The target was a transcriptional regulator from Ligilactobacillus agilis.

Target sequence: MDAKKTAKNVRDYFNKQYDKDCMLAGTTLKAVRLNGMPATRSYENHNEVAFINAAEAEQRLEWLRQALDLIEDNFKNDDTDYVKLIELAYVQKLRQVDLAQSWGVTRRKLYDLLLSACIILAGAMKQVSGNRINWIA

Starting minibinder: MKEEVKEVAESIKGNEEKLEALKKIIQKVALSSSDAGLKLLFFQKLSAFNKKKNNEERVELLKEVIEELSEEEAKEVLEKIEKYEN

A model of the two together, with the target as the first chain:
């Protein structure tokens, strides 16, 4: 297993796809909940593609939620809160220097913790997605 | 040293509390390892460990992780076991 490539795959999801998935899921949930809200039927083919894309985005986000829950359950009472670390680093996108200071660790230690967190998340995503999402390189 | 850690796991298989303590000790050592493959292996076996209710199966899962420890990591686990018991 290539730890650095695995971590890159995890970071790439959060940097390139996560925000798009959140936006697509929110937009399509509104459209589905307010079915018939559009005044016209002008989006028939586009609405089907958008619905499929939003369903896929919702599925990836649900797998991510399940993966994070799995990590939290498995590491209850661990010294390291991997879920919080992932959230701060990759969702809130705090600078690593600020995150290291906030957690009272060196930048080198933070790098090692983030590498571990990425490997763990890749394993959890593979498990909860039934191997549909495999960031392990 | 790995065989000594496995013997401890076998000797405590009748005691759920001690098995959980051993798991936490192995967890700290494995997740601090420079071996990324060991970290992934541990997470996979930990997930299975938490789902099993049979202590024999839980011991076998721990033994799989123990087999992949380096000699130094196994020594660290033994040292932590001795500290816990005392």
């Amino acid at each position: 297993m290539d730890a650095k490539k695995t971590a890159k795959n995890v970071r790439d999801y959060f940097n390139k796809q996560y925000d798009k998935d959140c936006m697509l899921a929110g937009t399509t949930l509104k459209a589905v909940r307010l079915n018939g809200m559009p005044a016209t039927r002008s989006y028939e083919n586009h609405n089907e593609v958008a619905f499929i894309n939003a369903a896929e985005a919702e599925q990836r986000l649900e797998w991510l939620r399940q993966a994070l829950d799995l990590i939290e359950d498995n590491f209850k009472n661990d010294d390291t809160d991997y879920v919080k670390l992932i959230e701060l680093a990759y969702v809130q996108k705090l600078r690593q220097v600020d995150l290291a200071q906030s957690w009272g660790v060196t930048r080198r230690k933070l790098y090692d913790l983030l590498l571990s967190a990425c490997i763990i998340l890749a394993g959890a995503m593979k498990q909860v997605s039934g191997n549909r999402i495999n960031w392990i390189a | 040293m790995k065989e000594e850690v496995k013997e401890v796991a076998e000797s405590i298989k009748g005691n759920e509390e001690k098995l959980e303590a051993l798991k936490k000790i192995i967890q700290k050592v494995a997740l601090s390892s420079s071996d990324a493959g060991l970290k992934l292996l541990f997470f996979q076996k930990l997930s299975a460990f938490n789902k099993k209710k049979n202590n024999e199966e839980r011991v076998e899962l721990l033994k799989e992780v123990i087999e992949e420890l380096s000699e130094e990591e196994a020594k660290e686990v033994l040292e932590k076991i001795e500290k816990y018991e005392n």

None of these binders was made or tested; the structures and the effects on binding are all computed predictions.

## Mutant 1

Q27L+K28P+F42H+L46K: a worse binder, by prediction. In the starting design, our first incumbent, the binder's Gln27 and Leu46 both leaned on the target's Phe75, and Gln27 hydrogen-bonded to the target's Asp78. The mutant could not be placed reliably. Losing that bond, adding a charge beside an aromatic ring or putting proline in a helix could each have hurt.

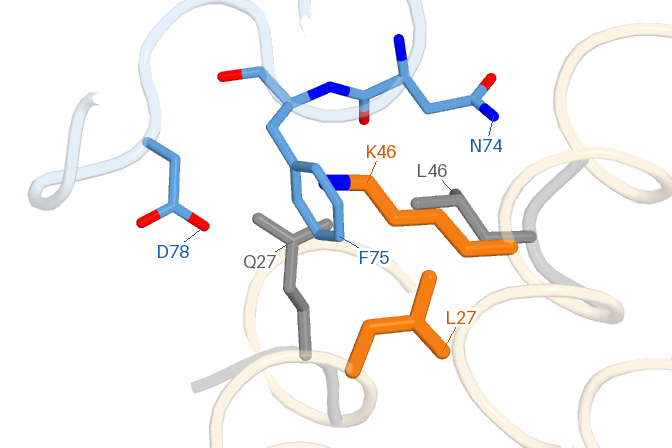
L46K and Q27L laid onto the earlier pose near Asn74, Phe75 and Asp78, with old side chains gray, new ones orange and target residues blue. Here and below, any dashes link polar atoms that lie close in one sampled model; the text follows the consensus of the predictions, so the two can differ.

## Mutant 2

Carrying K24E, the binder was predicted to hold about as well as the incumbent. Lys24, in its second helix, had made no lasting contact. Glutamate found a hydrogen bond to the target's Asn77, perhaps too exposed to water to be worth much.

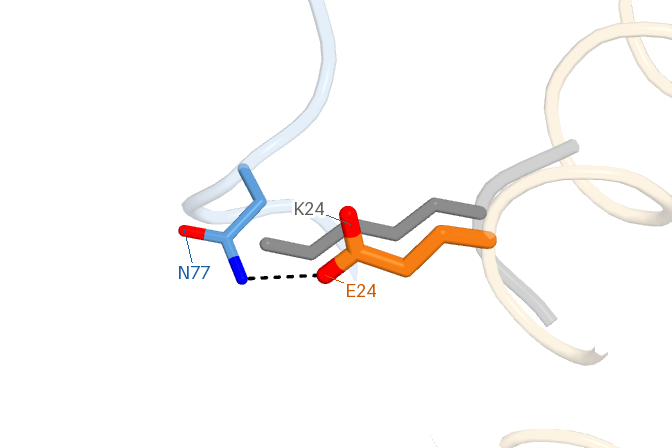
K24E beside the target's Asn77.

## Mutant 3

In the L31I variant, the modelled bond with the target was weaker than in the incumbent. The binder's Leu31 had rested against the target's Phe75 and Tyr82; with isoleucine, no dependable complex emerged. The two are equally large, so branching next to the backbone was a plausible problem.

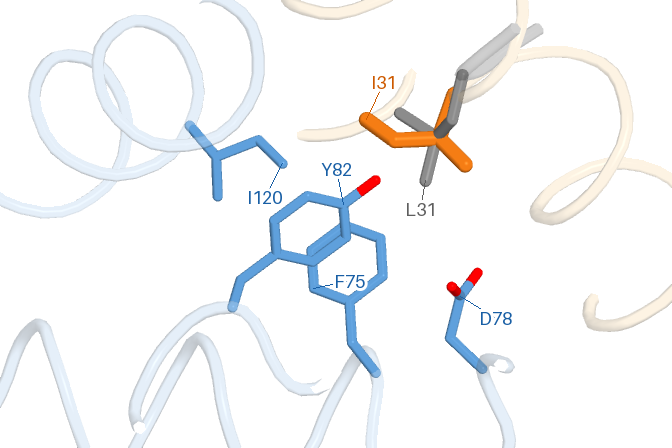
L31I with the target's Phe75, Asp78, Tyr82 and Ile120.

## Mutant 4

The S47V variant was predicted to leave this binder far better able to bind the target. Ser47, in the binder's third helix, had only grazed the target's Leu70, Asn74 and Gln127. Valine settled against Leu70, presumably covering a greasy patch that a small polar side chain could not. The binder's Phe43 lost its contact with Asn74, evidently at little cost. This became the incumbent.

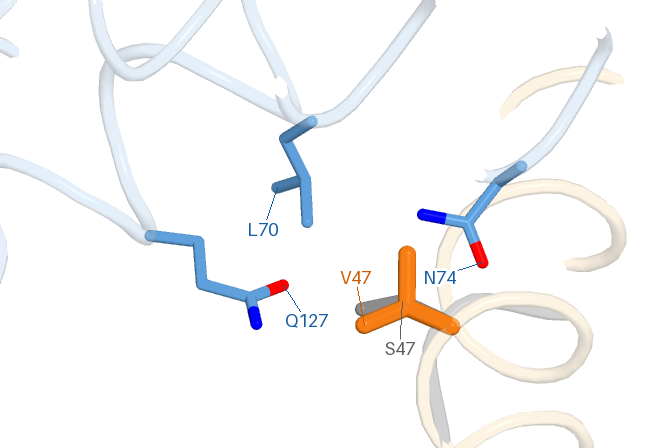
S47V with the target's Leu70, Asn74 and Gln127.

## Mutant 5

L31K likely made the binder looser than the incumbent, according to the prediction. Lysine gave up leucine's contact with the target's Phe75, instead forming salt bridges with its Asp78 and Asp79 and a hydrogen bond to its Thr80. Apparently those polar links could not repay the lost hydrophobic contact.

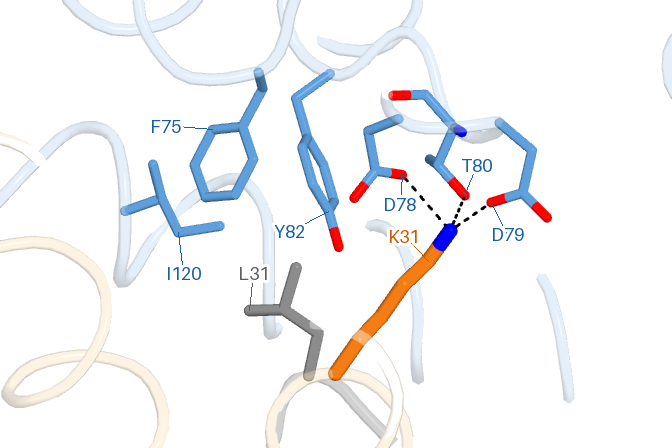
L31K with the target's Phe75, Asp78, Asp79 and Thr80.

## Mutant 6

V47A: a much worse binder, as computed. Alanine no longer reached the target's Leu70 and merely brushed its Asn74 and Gln127, much as serine had. Being nonpolar was therefore probably not enough; the side chain also needed valine's reach.

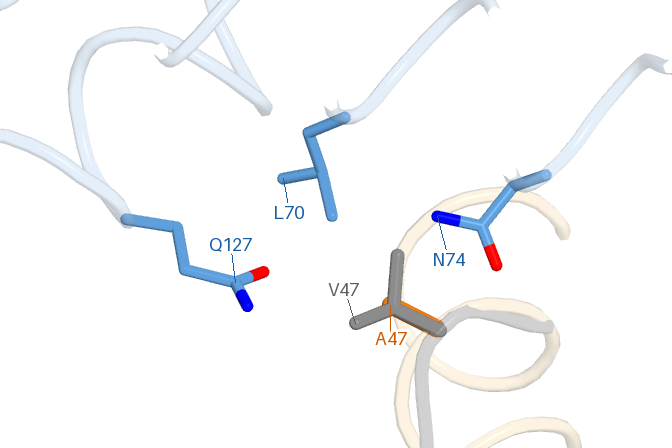
V47A with the target's Leu70, Asn74 and Gln127.

## Mutant 7

Carrying Q27A+L40I+F43L+V47A, the binder was expected to be far weaker than the incumbent. Its Phe43 had nestled among the target's Leu70, Ile71, Phe75, Ile120 and Ala124, a pocket leucine would fill less fully. The mutant's placement was uncertain, and since V47A was costly alone, the other edits could not be judged.

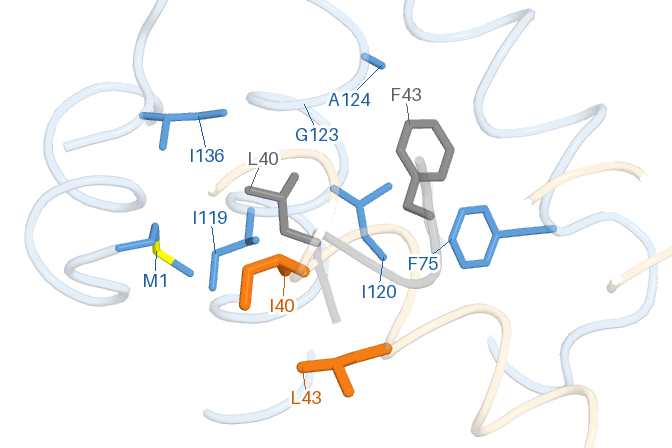
L40I and F43L with the target's Met1, Phe75, Ile120 and Ile136.

## Mutant 8

In the L40I variant, the predicted bond with the target was far weaker than in the incumbent. Like leucine, isoleucine touched the target's Met1 and Ile136, and it even added Ile119. The contacts did not explain the loss, though isoleucine does sit less comfortably in a helix.

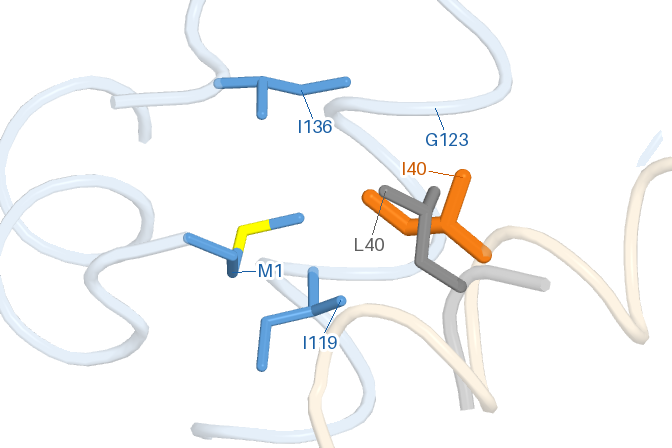
L40I with the target's Met1, Ile119 and Ile136.

## Mutant 9

The F43V variant was computed to leave this binder far less able to bind the target. With only the ring replaced, no convincing complex remained. Valine was presumably too short to span the pocket between the target's Phe75 and Ile120, which marked the binder's Phe43 as an anchor.

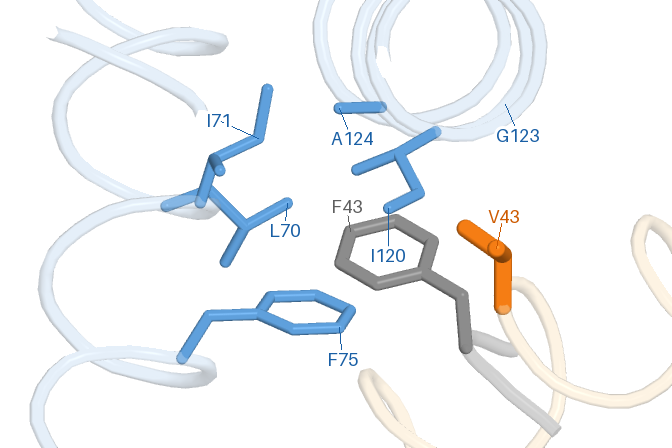
F43V with the target's Leu70, Ile71, Phe75, Ile120 and Ala124.

## Mutant 10

K24M made the binder neither tighter nor looser than the incumbent in the prediction. Methionine, like lysine, only skimmed the target's Asn77. Positive, negative and neutral side chains had now fared alike here, as one would expect at an interface's rim.

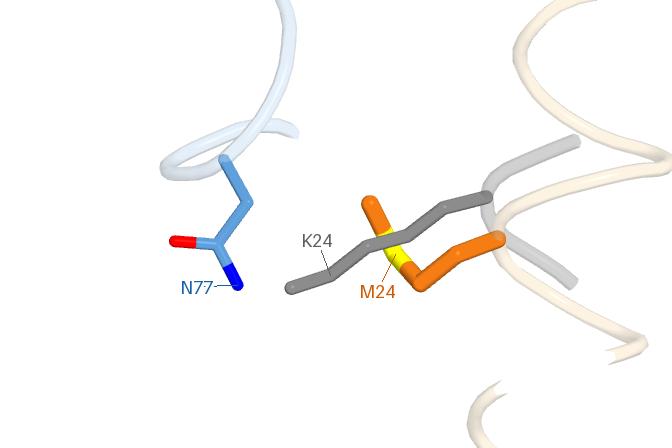
K24M beside the target's Asn77.

## Mutant 11

L31Y+A36V+F42M+L46T: no real change in predicted binding. Tyr31 kept the contact with the target's Phe75, while Val36 traded the target's Met1 for its Leu115 and Ile119. Met42 and Thr46 let go of Phe75, and the binder's Gln27 and Asn50 lost their hydrogen bonds, but its Leu40, Phe43 and Val47 each gained a neighbor. Gains and losses may have cancelled, and the incumbent stayed.

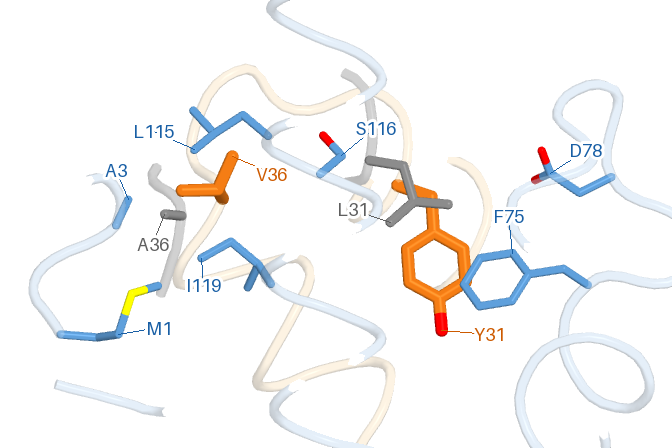
A36V and L31Y with the target's Met1, Phe75, Leu115 and Ile119.

## Mutant 12

Carrying F42V+F43M+N50M+K51E, the binder was predicted to be much weaker than the incumbent. No trustworthy arrangement was found. Flexible methionine may have been a poor substitute for the anchoring ring, but the edits also removed Asn50's hydrogen bond to the target's Asn74, so the blame could not be assigned.

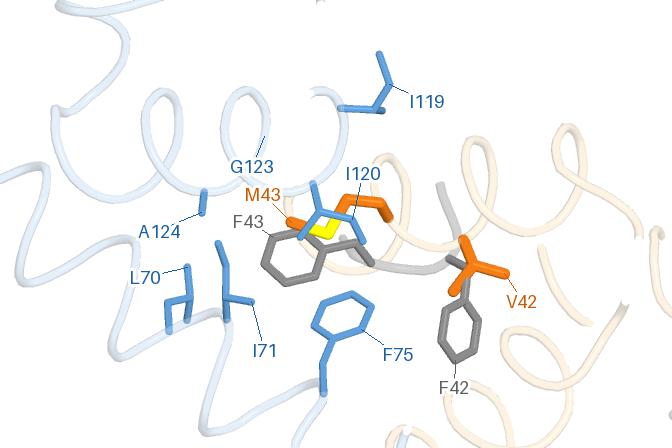
F43M and F42V with the target's Leu70, Ile71, Phe75 and Ile120.

## Mutant 13

In the S34F+K39P+L46A+V47A variant, the computed bond with the target was much weaker than in the incumbent. Its position on the target was unresolved. Proline removed the side chain that had hydrogen-bonded to the target's Ser116 and may have strained the binder's third helix, while both alanines shortened hydrophobic side chains, including the valuable Val47.

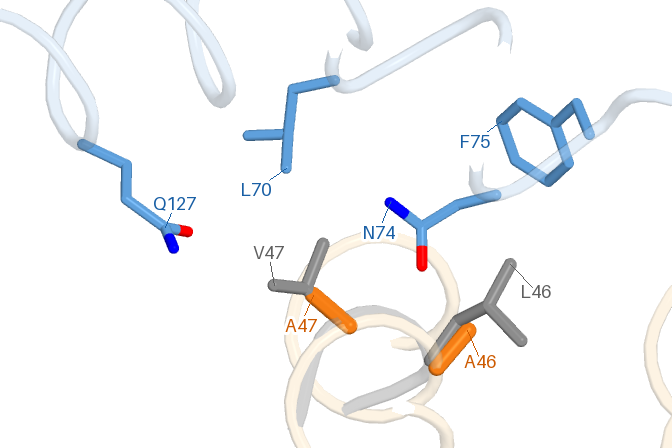
V47A and L46A laid onto the earlier pose near the target's Leu70, Asn74 and Phe75.

## Mutant 14

The K24Q+Q27I+G37K+F43Y variant was expected to leave this binder much less able to bind the target. Again there was no reliable complex to inspect. Tyrosine kept the ring but might have pushed a hydroxyl into a hydrophobic pocket; isoleucine, meanwhile, could not make Gln27's hydrogen bond to the target's Asp78.

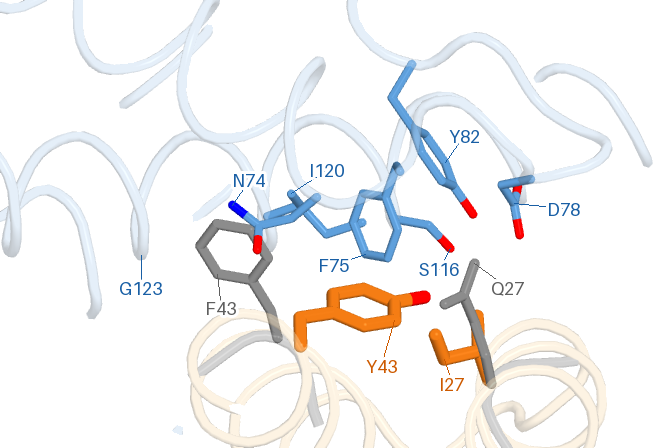
F43Y and Q27I laid onto the earlier pose near the target's Phe75, Asp78 and Ile120.

## Mutant 15

K24R+A36E+F43G+V47A likely made the binder far looser than the incumbent, by the calculation. The mutant found no settled placement. Glycine removed the anchor and alanine shortened the side chain facing the target's Leu70, probably enough to explain the result.

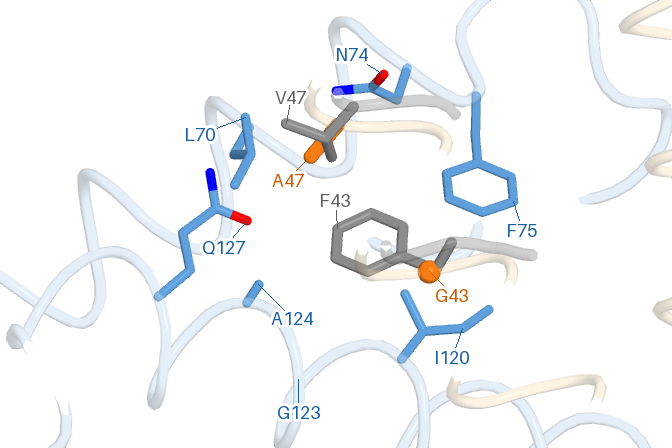
F43G and V47A with the target's Leu70, Phe75, Ile120 and Ala124.

## Mutant 16

A36G+K39R+L46V+K52A: a better binder, by prediction. Arg39 kept lysine's hydrogen bond to the target's Ser116, added a salt bridge to its Asp112 and a hydrogen bond to that residue's backbone, and lay against its Ile119. Arginine suits such a site, offering several hydrogen-bond donors on a long stalk.

The binder's Leu31 gained a backbone hydrogen bond to Ser116, and its Leu40 reached Ile119. Gly36 and Val46 touched the target only lightly, and Ala52 stayed clear. Arginine was an appealing explanation, but no edit was isolated. All four passed into the new incumbent.

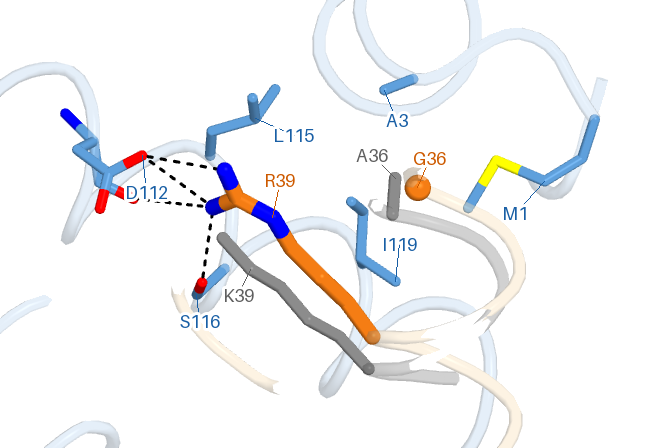
K39R and A36G with the target's Met1, Asp112, Ser116 and Ile119.

## Mutant 17

Carrying R39L, the binder was modelled as far weaker than the incumbent. Leucine lay against the target's Ser116, Ile119 and Ile120, but arginine's salt bridge and hydrogen bonds vanished. The binder's Leu31 also lost its hold on the target's Phe75 and Ser116, and its Leu40 slipped off Ile119. Arginine's polar network seemed to help seat the surrounding interface.

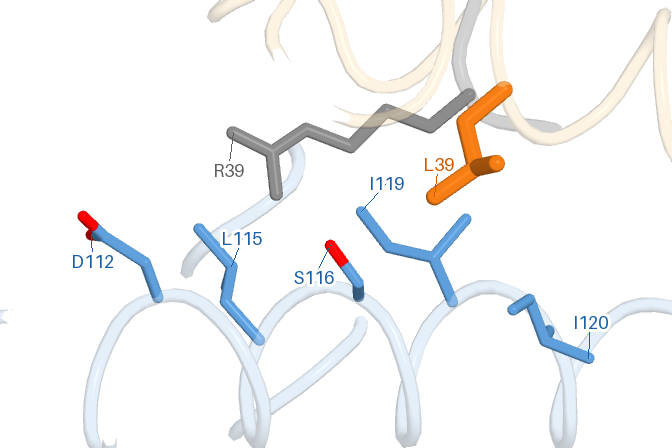
R39L with the target's Asp112, Ser116, Ile119 and Ile120.

## Mutant 18

In the K24I+R39L+L40V+F43E variant, the expected bond with the target was far weaker than in the incumbent. No credible complex formed. Besides repeating the costly R39L, it shortened the binder's Leu40 and put an acid in place of Phe43, where burying a charge would probably be expensive.

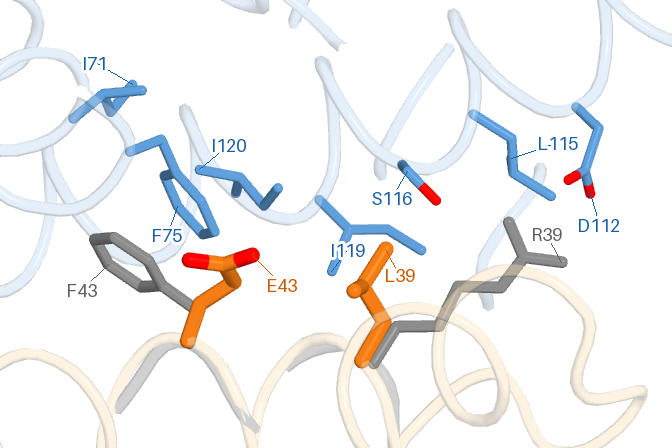
F43E and R39L laid onto the earlier pose near the target's Phe75, Asp112, Ser116 and Ile120.

## Mutant 19

The S34P variant was predicted to leave this binder better able to bind the target. Neither serine nor proline made lasting contact, so contacts offered no explanation. Proline may have stiffened the loop between the binder's second and third helices, which both face the target. The edit was kept.

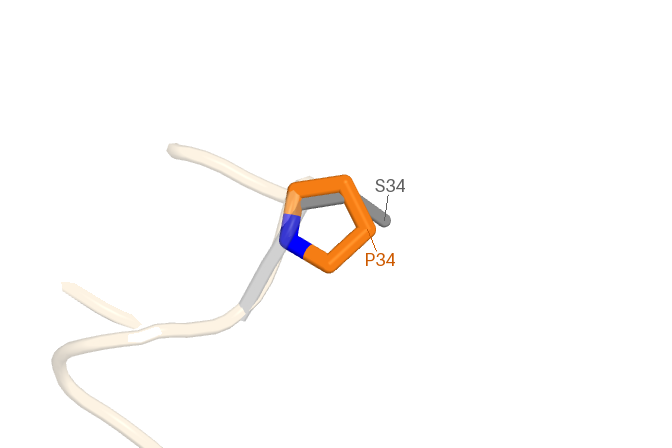
S34P, with no target residue near enough to be drawn.

## What the predictions favored

The best design was mutant 19, carrying S34P+A36G+K39R+L46V+S47V+K52A. It was predicted to bind far better than the starting design, with a confidently modelled interface.

Final sequence: MKEEVKEVAESIKGNEEKLEALKKIIQKVALSSPDGGLRLLFFQKVVAFNKAKNNEERVELLKEVIEELSEEEAKEVLEKIEKYEN

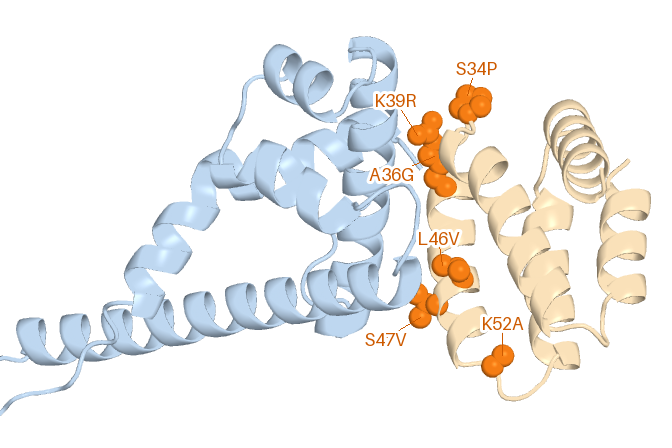
The final complex, with the target pale blue, the binder pale orange and side chains that differ from the start as orange spheres.

The predictions favored a hydrophobic core built around the binder's Phe43, set among the target's Leu70, Ile71, Phe75, Ile120, Gly123 and Ala124. Around it, the binder did best with valine at 47 to reach the target's Leu70, leucine at 40 against its Met1, Ile119 and Ile136, and leucine at 31 against its Phe75 and Tyr82, although tyrosine at 31 was tolerated alongside other edits.

At the edges, they favored arginine at binder position 39, facing the target's Asp112 and Ser116, and proline in the loop at 34. The binder's Gln27 and Asn50 hydrogen-bonded to the target's Asp78 and Asn74, but neither was tested alone. Binder position 24 seemed largely indifferent.

The changes to avoid, by these predictions, were replacing the binder's Phe43, shrinking its Val47, putting isoleucine at 31 or 40, and swapping the chemistry a site preferred, as with lysine at 31 or leucine at 39.